Q: The target is the lipid A acyltransferase PagP from Laribacter hongkongensis.

Target sequence: GDTVPAVPETPAAPAAPAVQETPASSAAPGFWQRSWDNVETTWRSDRYELYLPAITWHNRAFYDRDKIDEYNEHPWGLGLGRYRYDSDGNWHALYAMFFLDSHDKVEPFAGYAWQKIWRPADDVRLGAGFTVGVTARSDYSYIPFPAILPLVSVEYRRLALQATYIPGGHNNGNVLFGWLRWQL

Starting minibinder: MLEILEQRFAEVLAEYFGFLMDIVKYAKLVEQAEKNGADDEELQYYKDNLKYAKEMFQETFYQLFTLAILIFEQEEEEEEEAANN

This is the structural model for those sequences.
């Protein structure tokens, strides 16, 4: 059916303005919202990679020699993560792993990782960034605690060698820990 | 050939995981035997199995790395053949 245009209306009196401020619009989504968005996007990734511990090296400058002789520097463990490369080409991962520490005790670790990625050649990637995660140690009755660790990587196609340094004190920490990643 | 290498990688990965579980198992058994004062023969049995599991785990790690390299070589060979045709 056809509609007939209404008679032109007289201009209305000024509306009573309600000054309504929406608190949400006054707060810019900042670091935490972007971080959560990155985690959620990474969680939805259907790409997986394995983490295969490769080397543990205790910094001899901070360890008594007889302590070093007791330590196992052959890391035993396995991890799995979801990963993606974002629109800037940077790497994101959400992962869980466990390994045996220097005293053959199980140590779980789970977290989120990010690396800036440089691509100096086809198939070659270099990475640097950090991971934020939660770990638990038998020395502390497996009470979970947070950790932030630096990351570096050298990568070729599906394979990456990635490493962190765990700071510490005398006979504790100061460990270079390296692992292979394999994209499934 | 690439399919065969991928299948072999999966098989070795399963062995890797199996030996890792053996390490966890026997490390616990050694700890418990030491805590409970088990005789020397029982303790040595667990220690020998733990050592074997660690050696086999490390061997499967090297096998996985070797398979990754073989996969890269095969991928490069197939890419070159495709580019030359």
């Amino acid at each position: 059916g056809d509609t007939v245009p209404a008679v032109p209306e007289t201009p209305a009196a000024p509306a009573a303005p309600a000054v309504q401020e929406t608190p949400a619009s006054s707060a810019a989504p900042g670091f935490w919202q972007r971080s959560w968005d990155n985690v959620e996007t990474t969680w939805r990734s259907d790409r997986y990679e394995l983490y295969l511990p490769a080397i543990t090296w205790h910094n001899r400058a901070f360890y008594d020699r007889d302590k070093i002789d007791e330590y196992n520097e052959h890391p035993w463990g396995l991890g799995l993560g979801r990963y993606r490369y974002d629109s800037d080409g940077n790497w994101h991962a959400l992962y869980a792993m466990f390994f045996l520490d220097s005293h053959d005790k199980v140590e779980p670790f789970a977290g989120y990782a990010w690396q800036k990625i440089w691509r100096p050649a086809d198939d070659v990637r270099l990475g640097a960034g950090f991971t934020v995660g939660v770990t638990a140690r038998s020395d502390y009755s497996y009470i979970p605690f947070p950790a932030i660790l630096p990351l570096v990587s050298v990568e070729y196609r599906r394979l990456a060698l990635q490493a962190t340094y765990i700071p510490g004190g005398h006979n504790n920490g100061n460990v270079l820990f390296g692992w292979l990643r394999w994209q499934l | 050939m690439l399919e065969i290498l991928e299948q072999r990688f999966a098989e070795v990965l399963a062995e890797y995981f199996g030996f890792l579980m053996d390490i966890v198992k026997y490390a616990k058994l050694v700890e418990q035997a030491e805590k409970n004062g088990a005789d020397d023969e029982e303790l040595q049995y667990y220690k020998d199995n733990l050592k074997y599991a660690k050696e086999m785990f490390q061997e499967t790690f090297y096998q996985l790395f070797t398979l990754a390299i073989l996969i890269f070589e095969q991928e490069e060979e197939e890419e070159e053949e495709a580019a030359n045709n």

A: All the structures and binding effects here are predictions from computer-built interfaces, not measurements.

Q: What does L20R do to the binder?

A: Predicted binding is sharply reduced. Leu20, in helix 1, lies against the target's Trp76, Gly77 and Phe98, and with arginine there is no reliable bound arrangement. This nonpolar patch probably cannot accommodate a buried charge.

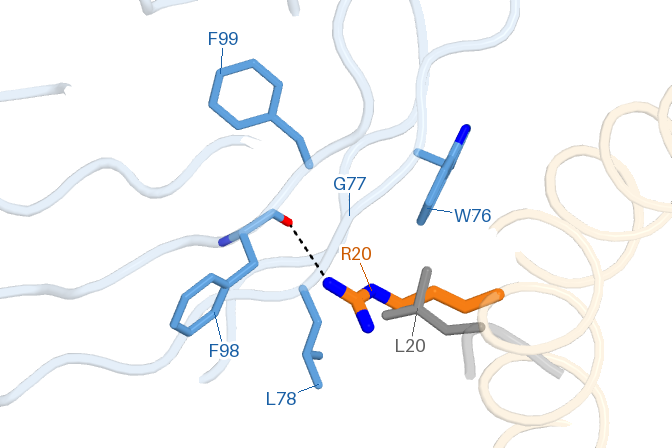
L20R beside target Trp76, Gly77 and Phe98, with the old side chain gray, the new one orange and the target's residues blue. These views use one predicted model apiece and draw its polar contacts as dashes; the text goes by what most predictions agree on, which may be fewer bonds.

Q: How about Y16F/L20I/E76L?

A: It comes out far behind the parent in the prediction, with no dependable placement. Binder Tyr16 normally touches target Leu52 and Leu78 and hydrogen-bonds to the Gly77 backbone, while Glu76, in helix 2, hydrogen-bonds to target Tyr156. The mutations remove both polar groups and change the branching at position 20, so the blame cannot be assigned to one.

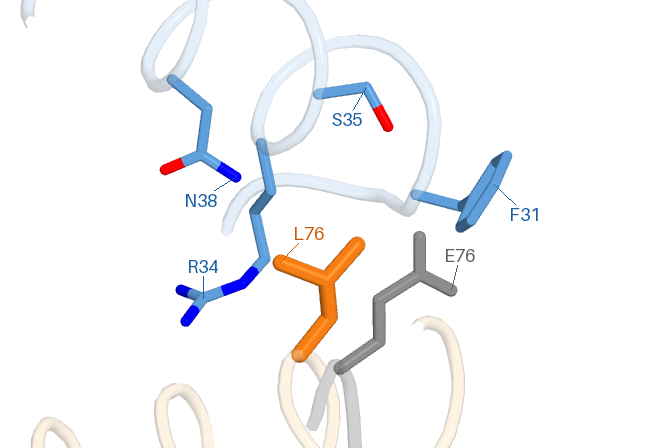
E76L with target Phe31, Arg34, Ser35 and Asn38, the parent overlaid on the mutant's pose.

Q: And Q58Y/F61P/F72D, all in helix 2?

A: The modelled interaction gets much weaker. In the parent, Gln58 only grazes the target, but Phe61 rests on target Leu52, Ala54 and Leu180, and Phe72 on Tyr156, Arg157, Leu159 and Trp182. The mutant has no convincing fit. It loses both rings and gains a proline that may disrupt the helix, and these effects are not separated.

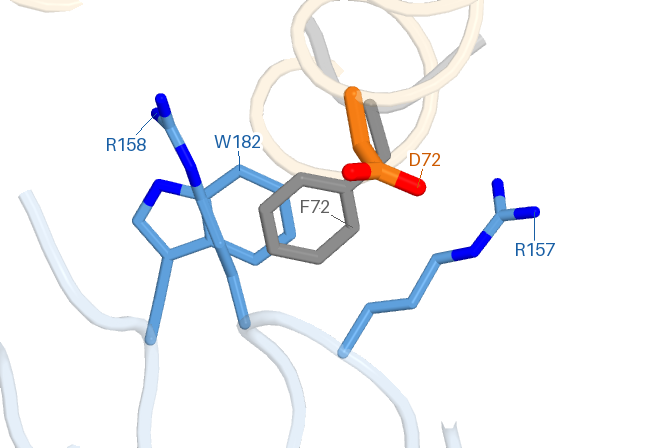
F72D with target Arg157, Arg158 and Trp182, the parent superimposed on the mutant's pose.

Q: What happens with M21V?

A: Predicted binding is essentially unchanged, so the parent stays. Binder Met21 reaches target Phe98, whereas the shorter valine makes no consistent contact. That suggests this contact contributes little.

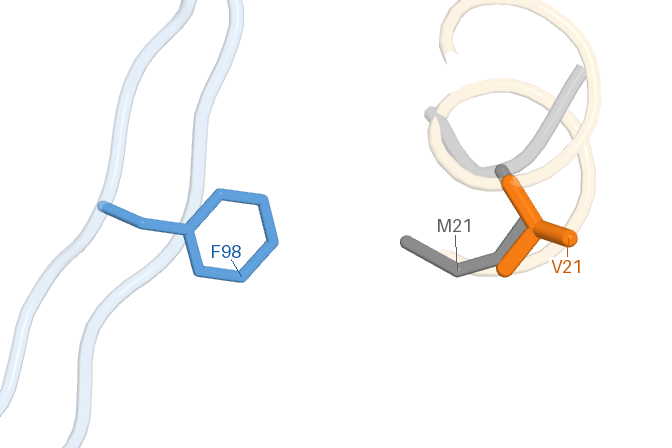
M21V and the target's Phe98.

Q: What about Y16I/L20Y/I71F?

A: This mutant is predicted to diminish binding greatly, and its position on the target is uncertain. Isoleucine cannot reproduce binder Tyr16's hydrogen bond to target Gly77, tyrosine brings a hydroxyl to Leu20's nonpolar site, and phenylalanine adds bulk where binder Ile71 meets target Trp182. Any of these could contribute.

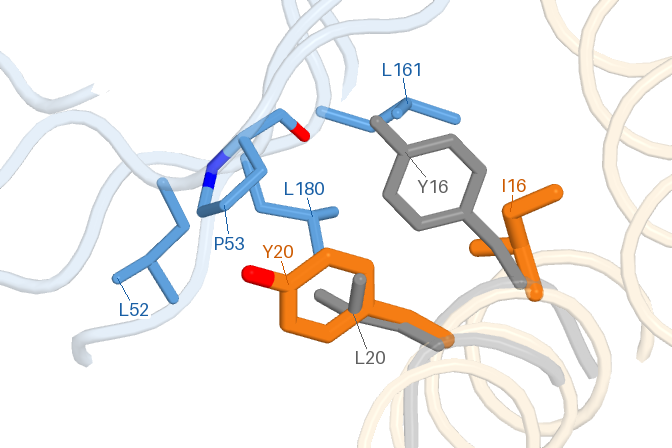
L20Y and Y16I with target Leu52, Pro53, Leu161 and Leu180, the parent overlaid on the mutant's pose.

Q: How does L20W fare?

A: It comes out level with the parent in the prediction and is not kept. Tryptophan retains target Gly77 and trades Trp76 and Phe98 for Leu78. Elsewhere, binder Phe57 gains contact with Gly77, while Tyr16 loses its hydrogen bond there. The site seems able to take a larger hydrophobic group, with some rearrangement.

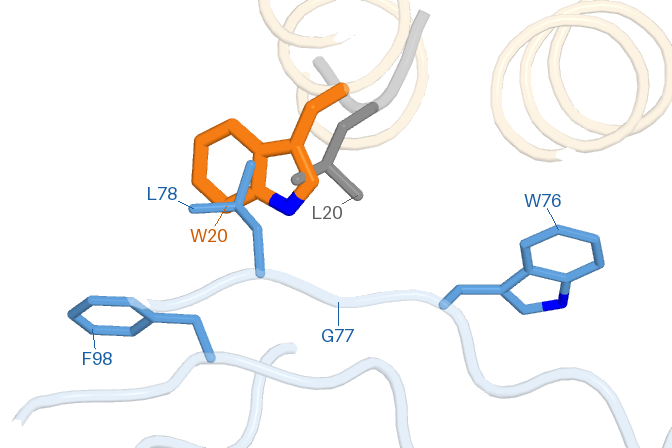
L20W among target Trp76, Gly77, Leu78 and Phe98.

Q: And F9V?

A: It scores far below the parent in the prediction. Phe9, early in helix 1, sits against target Trp182, and the valine mutant yields no trustworthy complex. Valine is probably too short to cover that broad aromatic surface.

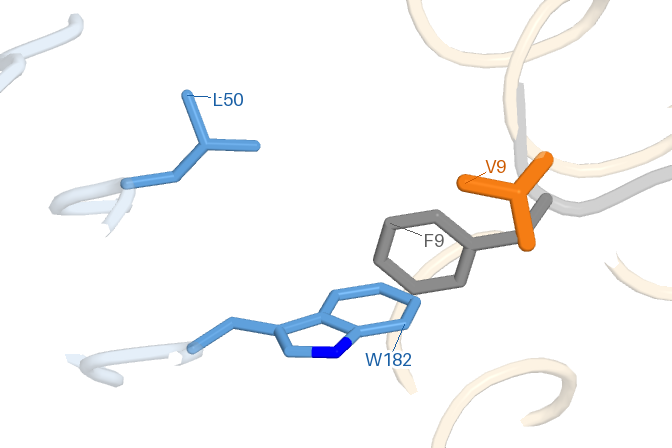
F9V with target Leu50 and Trp182.

Q: What does K54V do?

A: Predicted binding is greatly reduced. Lys54, in helix 2, lies along target Trp76 and forms a salt bridge with Asp104. Valine has neither the reach nor the positive charge, which may be why the mutant cannot be placed reliably.

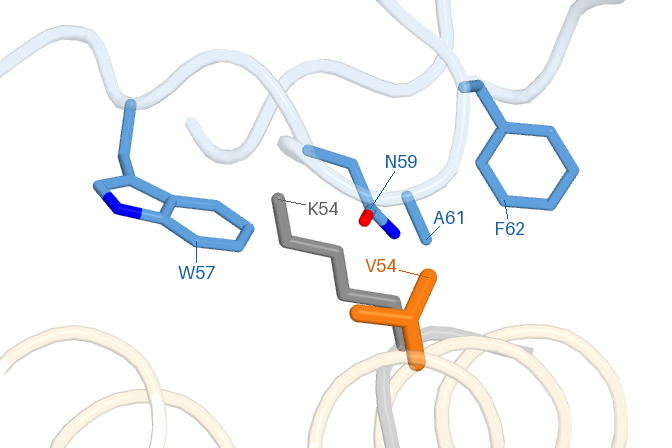
K54V with target Trp57, Asn59, Ala61 and Phe62, the parent superimposed on the mutant's pose.

Q: How about E76Y?

A: The modelled interaction gets far weaker, with no clear binding mode. Binder Glu76 hydrogen-bonds to target Tyr156, and a bulky neutral ring may be a poor substitute for its carboxylate. That bond alone does not readily explain so large a drop.

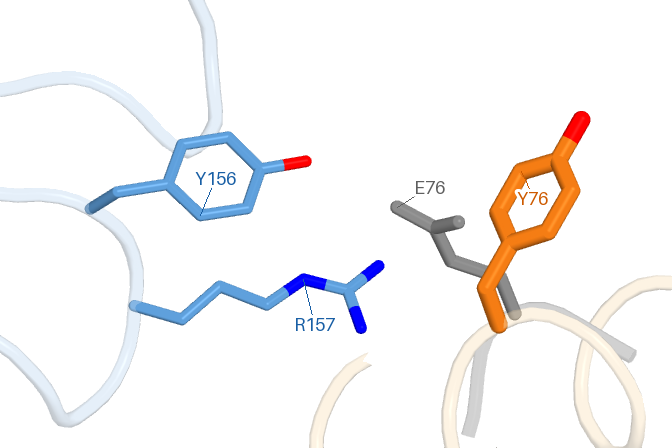
E76Y with target Tyr156 and Arg157.

Q: What happens with K54R?

A: Predicted binding is about the same, and the parent keeps lysine. Arginine preserves both the salt bridge to target Asp104 and the contact with Trp76. Set beside valine, this suggests the position needs a long, positive side chain.

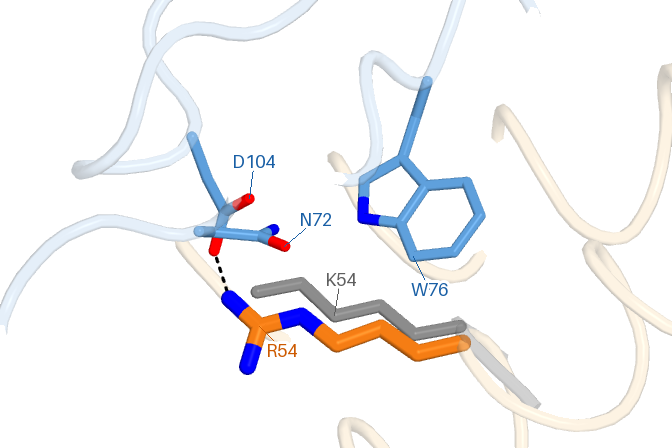
K54R near target Asn72, Trp76 and Asp104.

Q: And the combination L13V/K54R/Q58Y?

A: It roughly ties with the parent in the prediction and is not carried forward. Binder Val13 still reaches target Leu50, as leucine does, and Tyr58 finds no lasting partner. Arg54 holds its bridge to target Asp104 but leaves Trp76, hinting that the charge pair is the more important contact.

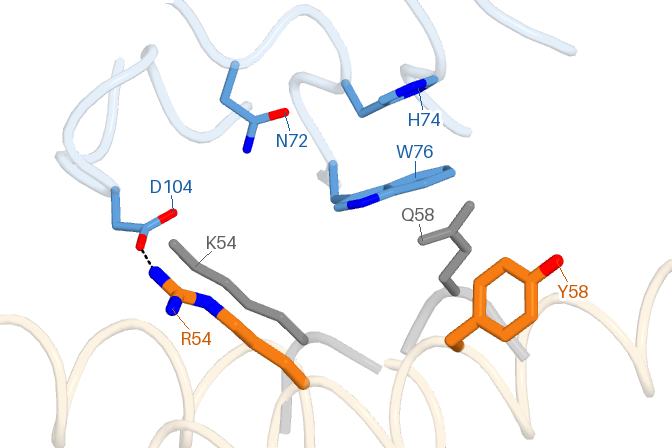
K54R and Q58Y with target Asn72, His74, Trp76 and Asp104.

Q: What does F57Y do?

A: It leaves predicted binding about unchanged, so the parent stands. Like binder Phe57, tyrosine leans on target Trp76, and it adds hydrogen bonds to the backbone of Pro75 and Gly77. These may only repay the cost of taking its hydroxyl out of water.

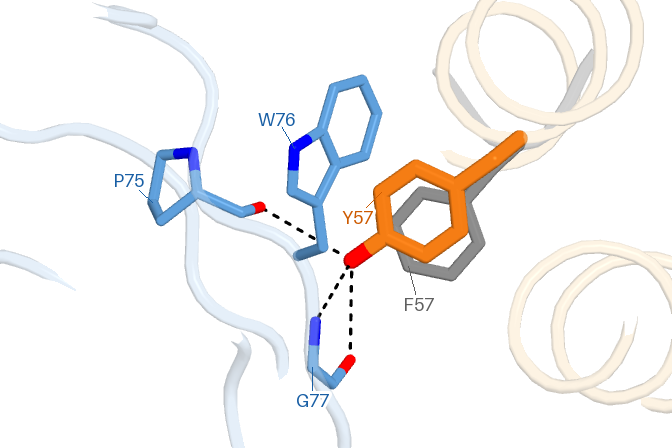
F57Y beside target Pro75, Trp76 and Gly77.

Q: How does A68M fare?

A: Predicted binding is improved, and this mutant becomes the parent. Ala68, in helix 2, already touches target Trp182, and the longer, flexible methionine probably covers that ring more fully. Elsewhere, binder Val24 gains contact with target Val106, while binder Phe65 loses target Leu159.

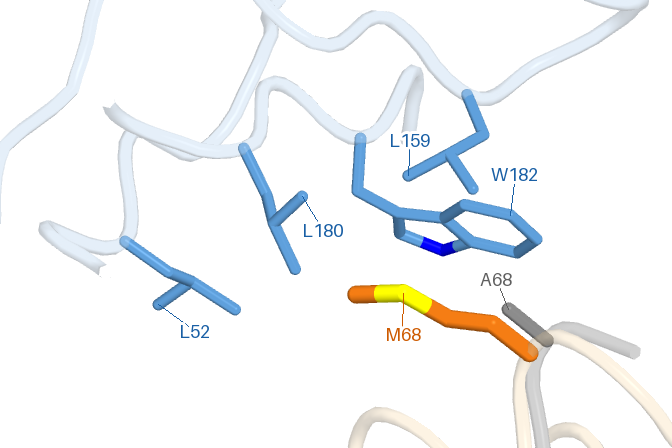
A68M among target Leu52, Leu159, Leu180 and Trp182.

Q: What about F57T on that parent?

A: It comes out ahead in the prediction and is kept alongside A68M. Threonine still touches target Trp76, but its neighbors shift. Binder Gln58 now meets that ring, Ile23 and Lys54 leave it, and Ile23 reaches target Asp104. Since tyrosine brings no gain here, a smaller side chain may let the helices settle better around Trp76.

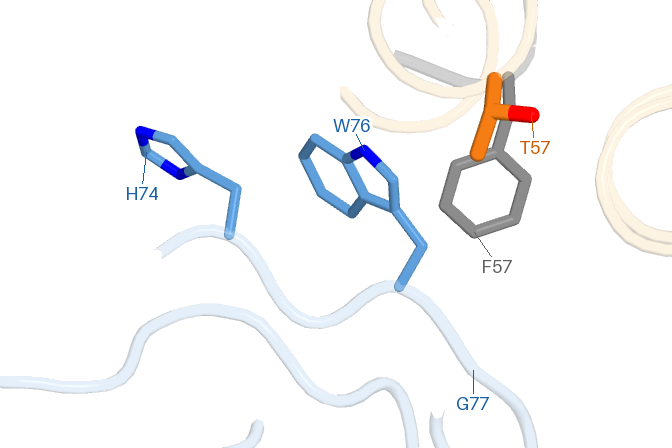
F57T near target His74, Trp76 and Gly77.

Q: And F19Y/E41A/F72N?

A: The modelled interaction gets slightly stronger, and all three mutations join the parent. Binder positions 19 and 41 make no consistent target contact before or after. Phe72 rests on target Tyr156, Leu159 and Trp182, whereas asparagine hydrogen-bonds to the backbone of Tyr156 and Arg158 and touches Arg157 and Trp182. Binder Met68 picks up Leu159. The new bonds are a plausible source of the gain, though F72N is not tested alone.

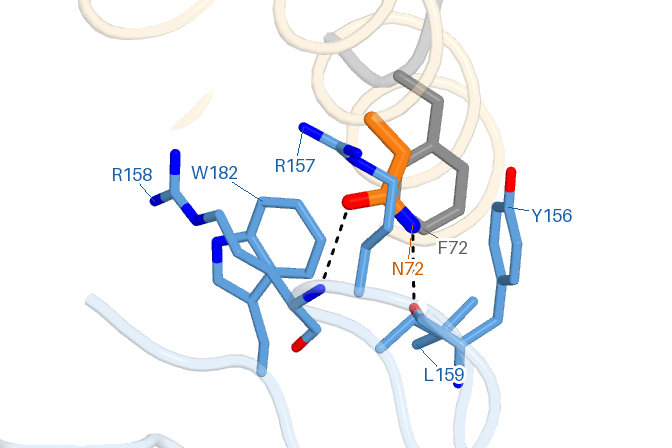
F72N with target Tyr156, Arg157, Arg158, Leu159 and Trp182.

Q: What happens with L20W/F65W/N72G?

A: It scores slightly below the parent in the prediction and is set aside. Binder Trp20 keeps leucine's partners, adding target Val106 and a hydrogen bond to the Trp76 backbone. Trp65 touches target Leu180, as phenylalanine does. Gly72 gives up asparagine's hydrogen bonds and only brushes target Arg157. That loss may outweigh the added contacts, but the three effects are entangled.

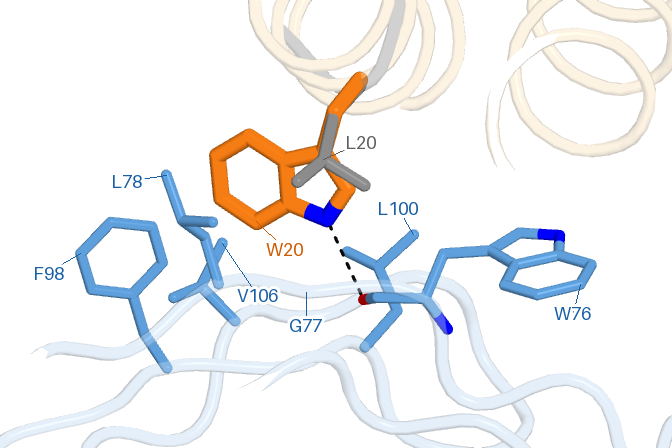
L20W among target Trp76, Gly77, Phe98, Leu100 and Val106.

Q: How about I23V?

A: Predicted binding is effectively unchanged, and isoleucine stays. Binder Ile23 meets target Leu100 and Asp104, while valine keeps only Leu100. The extra contact with Asp104 appears dispensable.

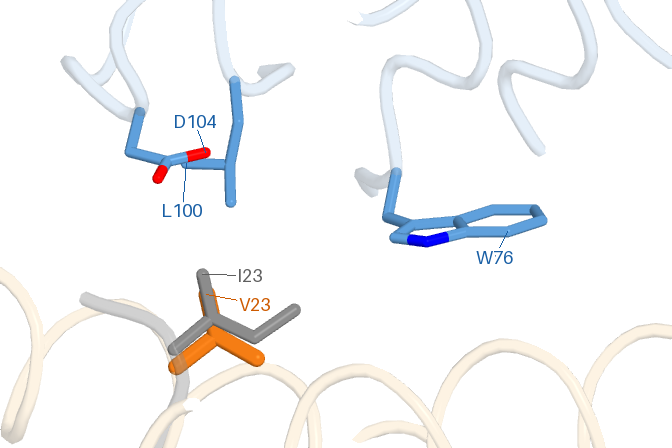
I23V beside target Trp76, Leu100 and Asp104.

Q: What does N72Q do?

A: It comes out even with the parent in the prediction, so asparagine remains. Glutamine hydrogen-bonds to the backbone of target Arg158 and Leu159 instead of Tyr156 and Arg158, and still touches Trp182. Either amide seems able to find partners along this stretch.

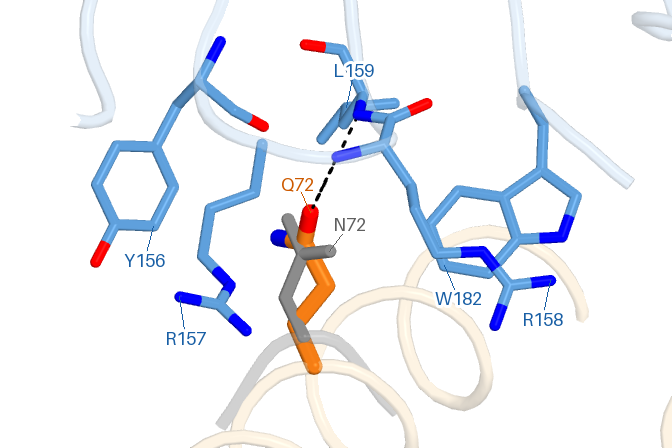
N72Q with target Tyr156, Arg157, Arg158, Leu159 and Trp182.

Q: Which design is best overall?

A: The one carrying F19Y/E41A/F57T/A68M/F72N. Its predicted binding is far better than the starting design's, and its interface is modelled with confidence.

Final sequence: MLEILEQRFAEVLAEYFGYLMDIVKYAKLVEQAEKNGADDAELQYYKDNLKYAKEMTQETFYQLFTLMILINEQEEEEEEEAANN

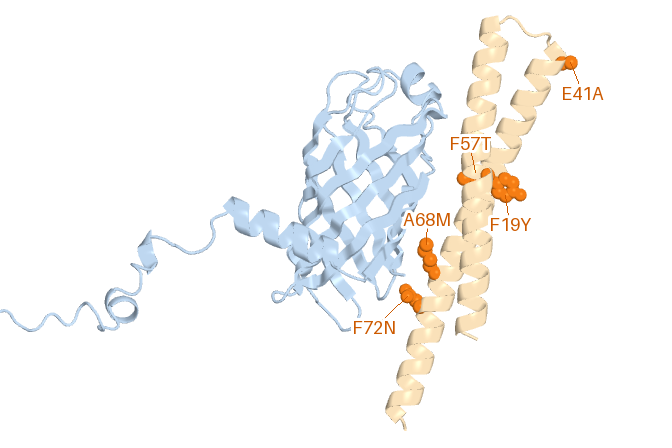
The whole final complex, with the target pale blue, the binder pale orange and the side chains that differ from the start as orange spheres.

Q: What does this target want from a binder?

A: The predictions favor hydrophobic side chains along its strands, with polar partners near its loops. In helix 1, that means a large ring at position 9 against target Trp182, and leucine or tryptophan at 20 by Gly77. In helix 2, they favor methionine over alanine at 68, also against Trp182, and threonine over an aromatic ring at 57, beside target Trp76. Binder Tyr16, Phe61 and Ile71 also line the interface, although they are only changed in combinations.

Among polar contacts, the predictions favor lysine or arginine at 54 for target Asp104, glutamate at 76 for target Tyr156 and, more tentatively, an amide at 72 for the backbone around target Arg158.

They argue against arginine at binder position 20, valine at 9 or 54, and tyrosine at 76, with less direct evidence against proline within helix 2. Extra bulk or hydrogen bonds do not by themselves ensure better predicted binding, as L20W and F57Y show.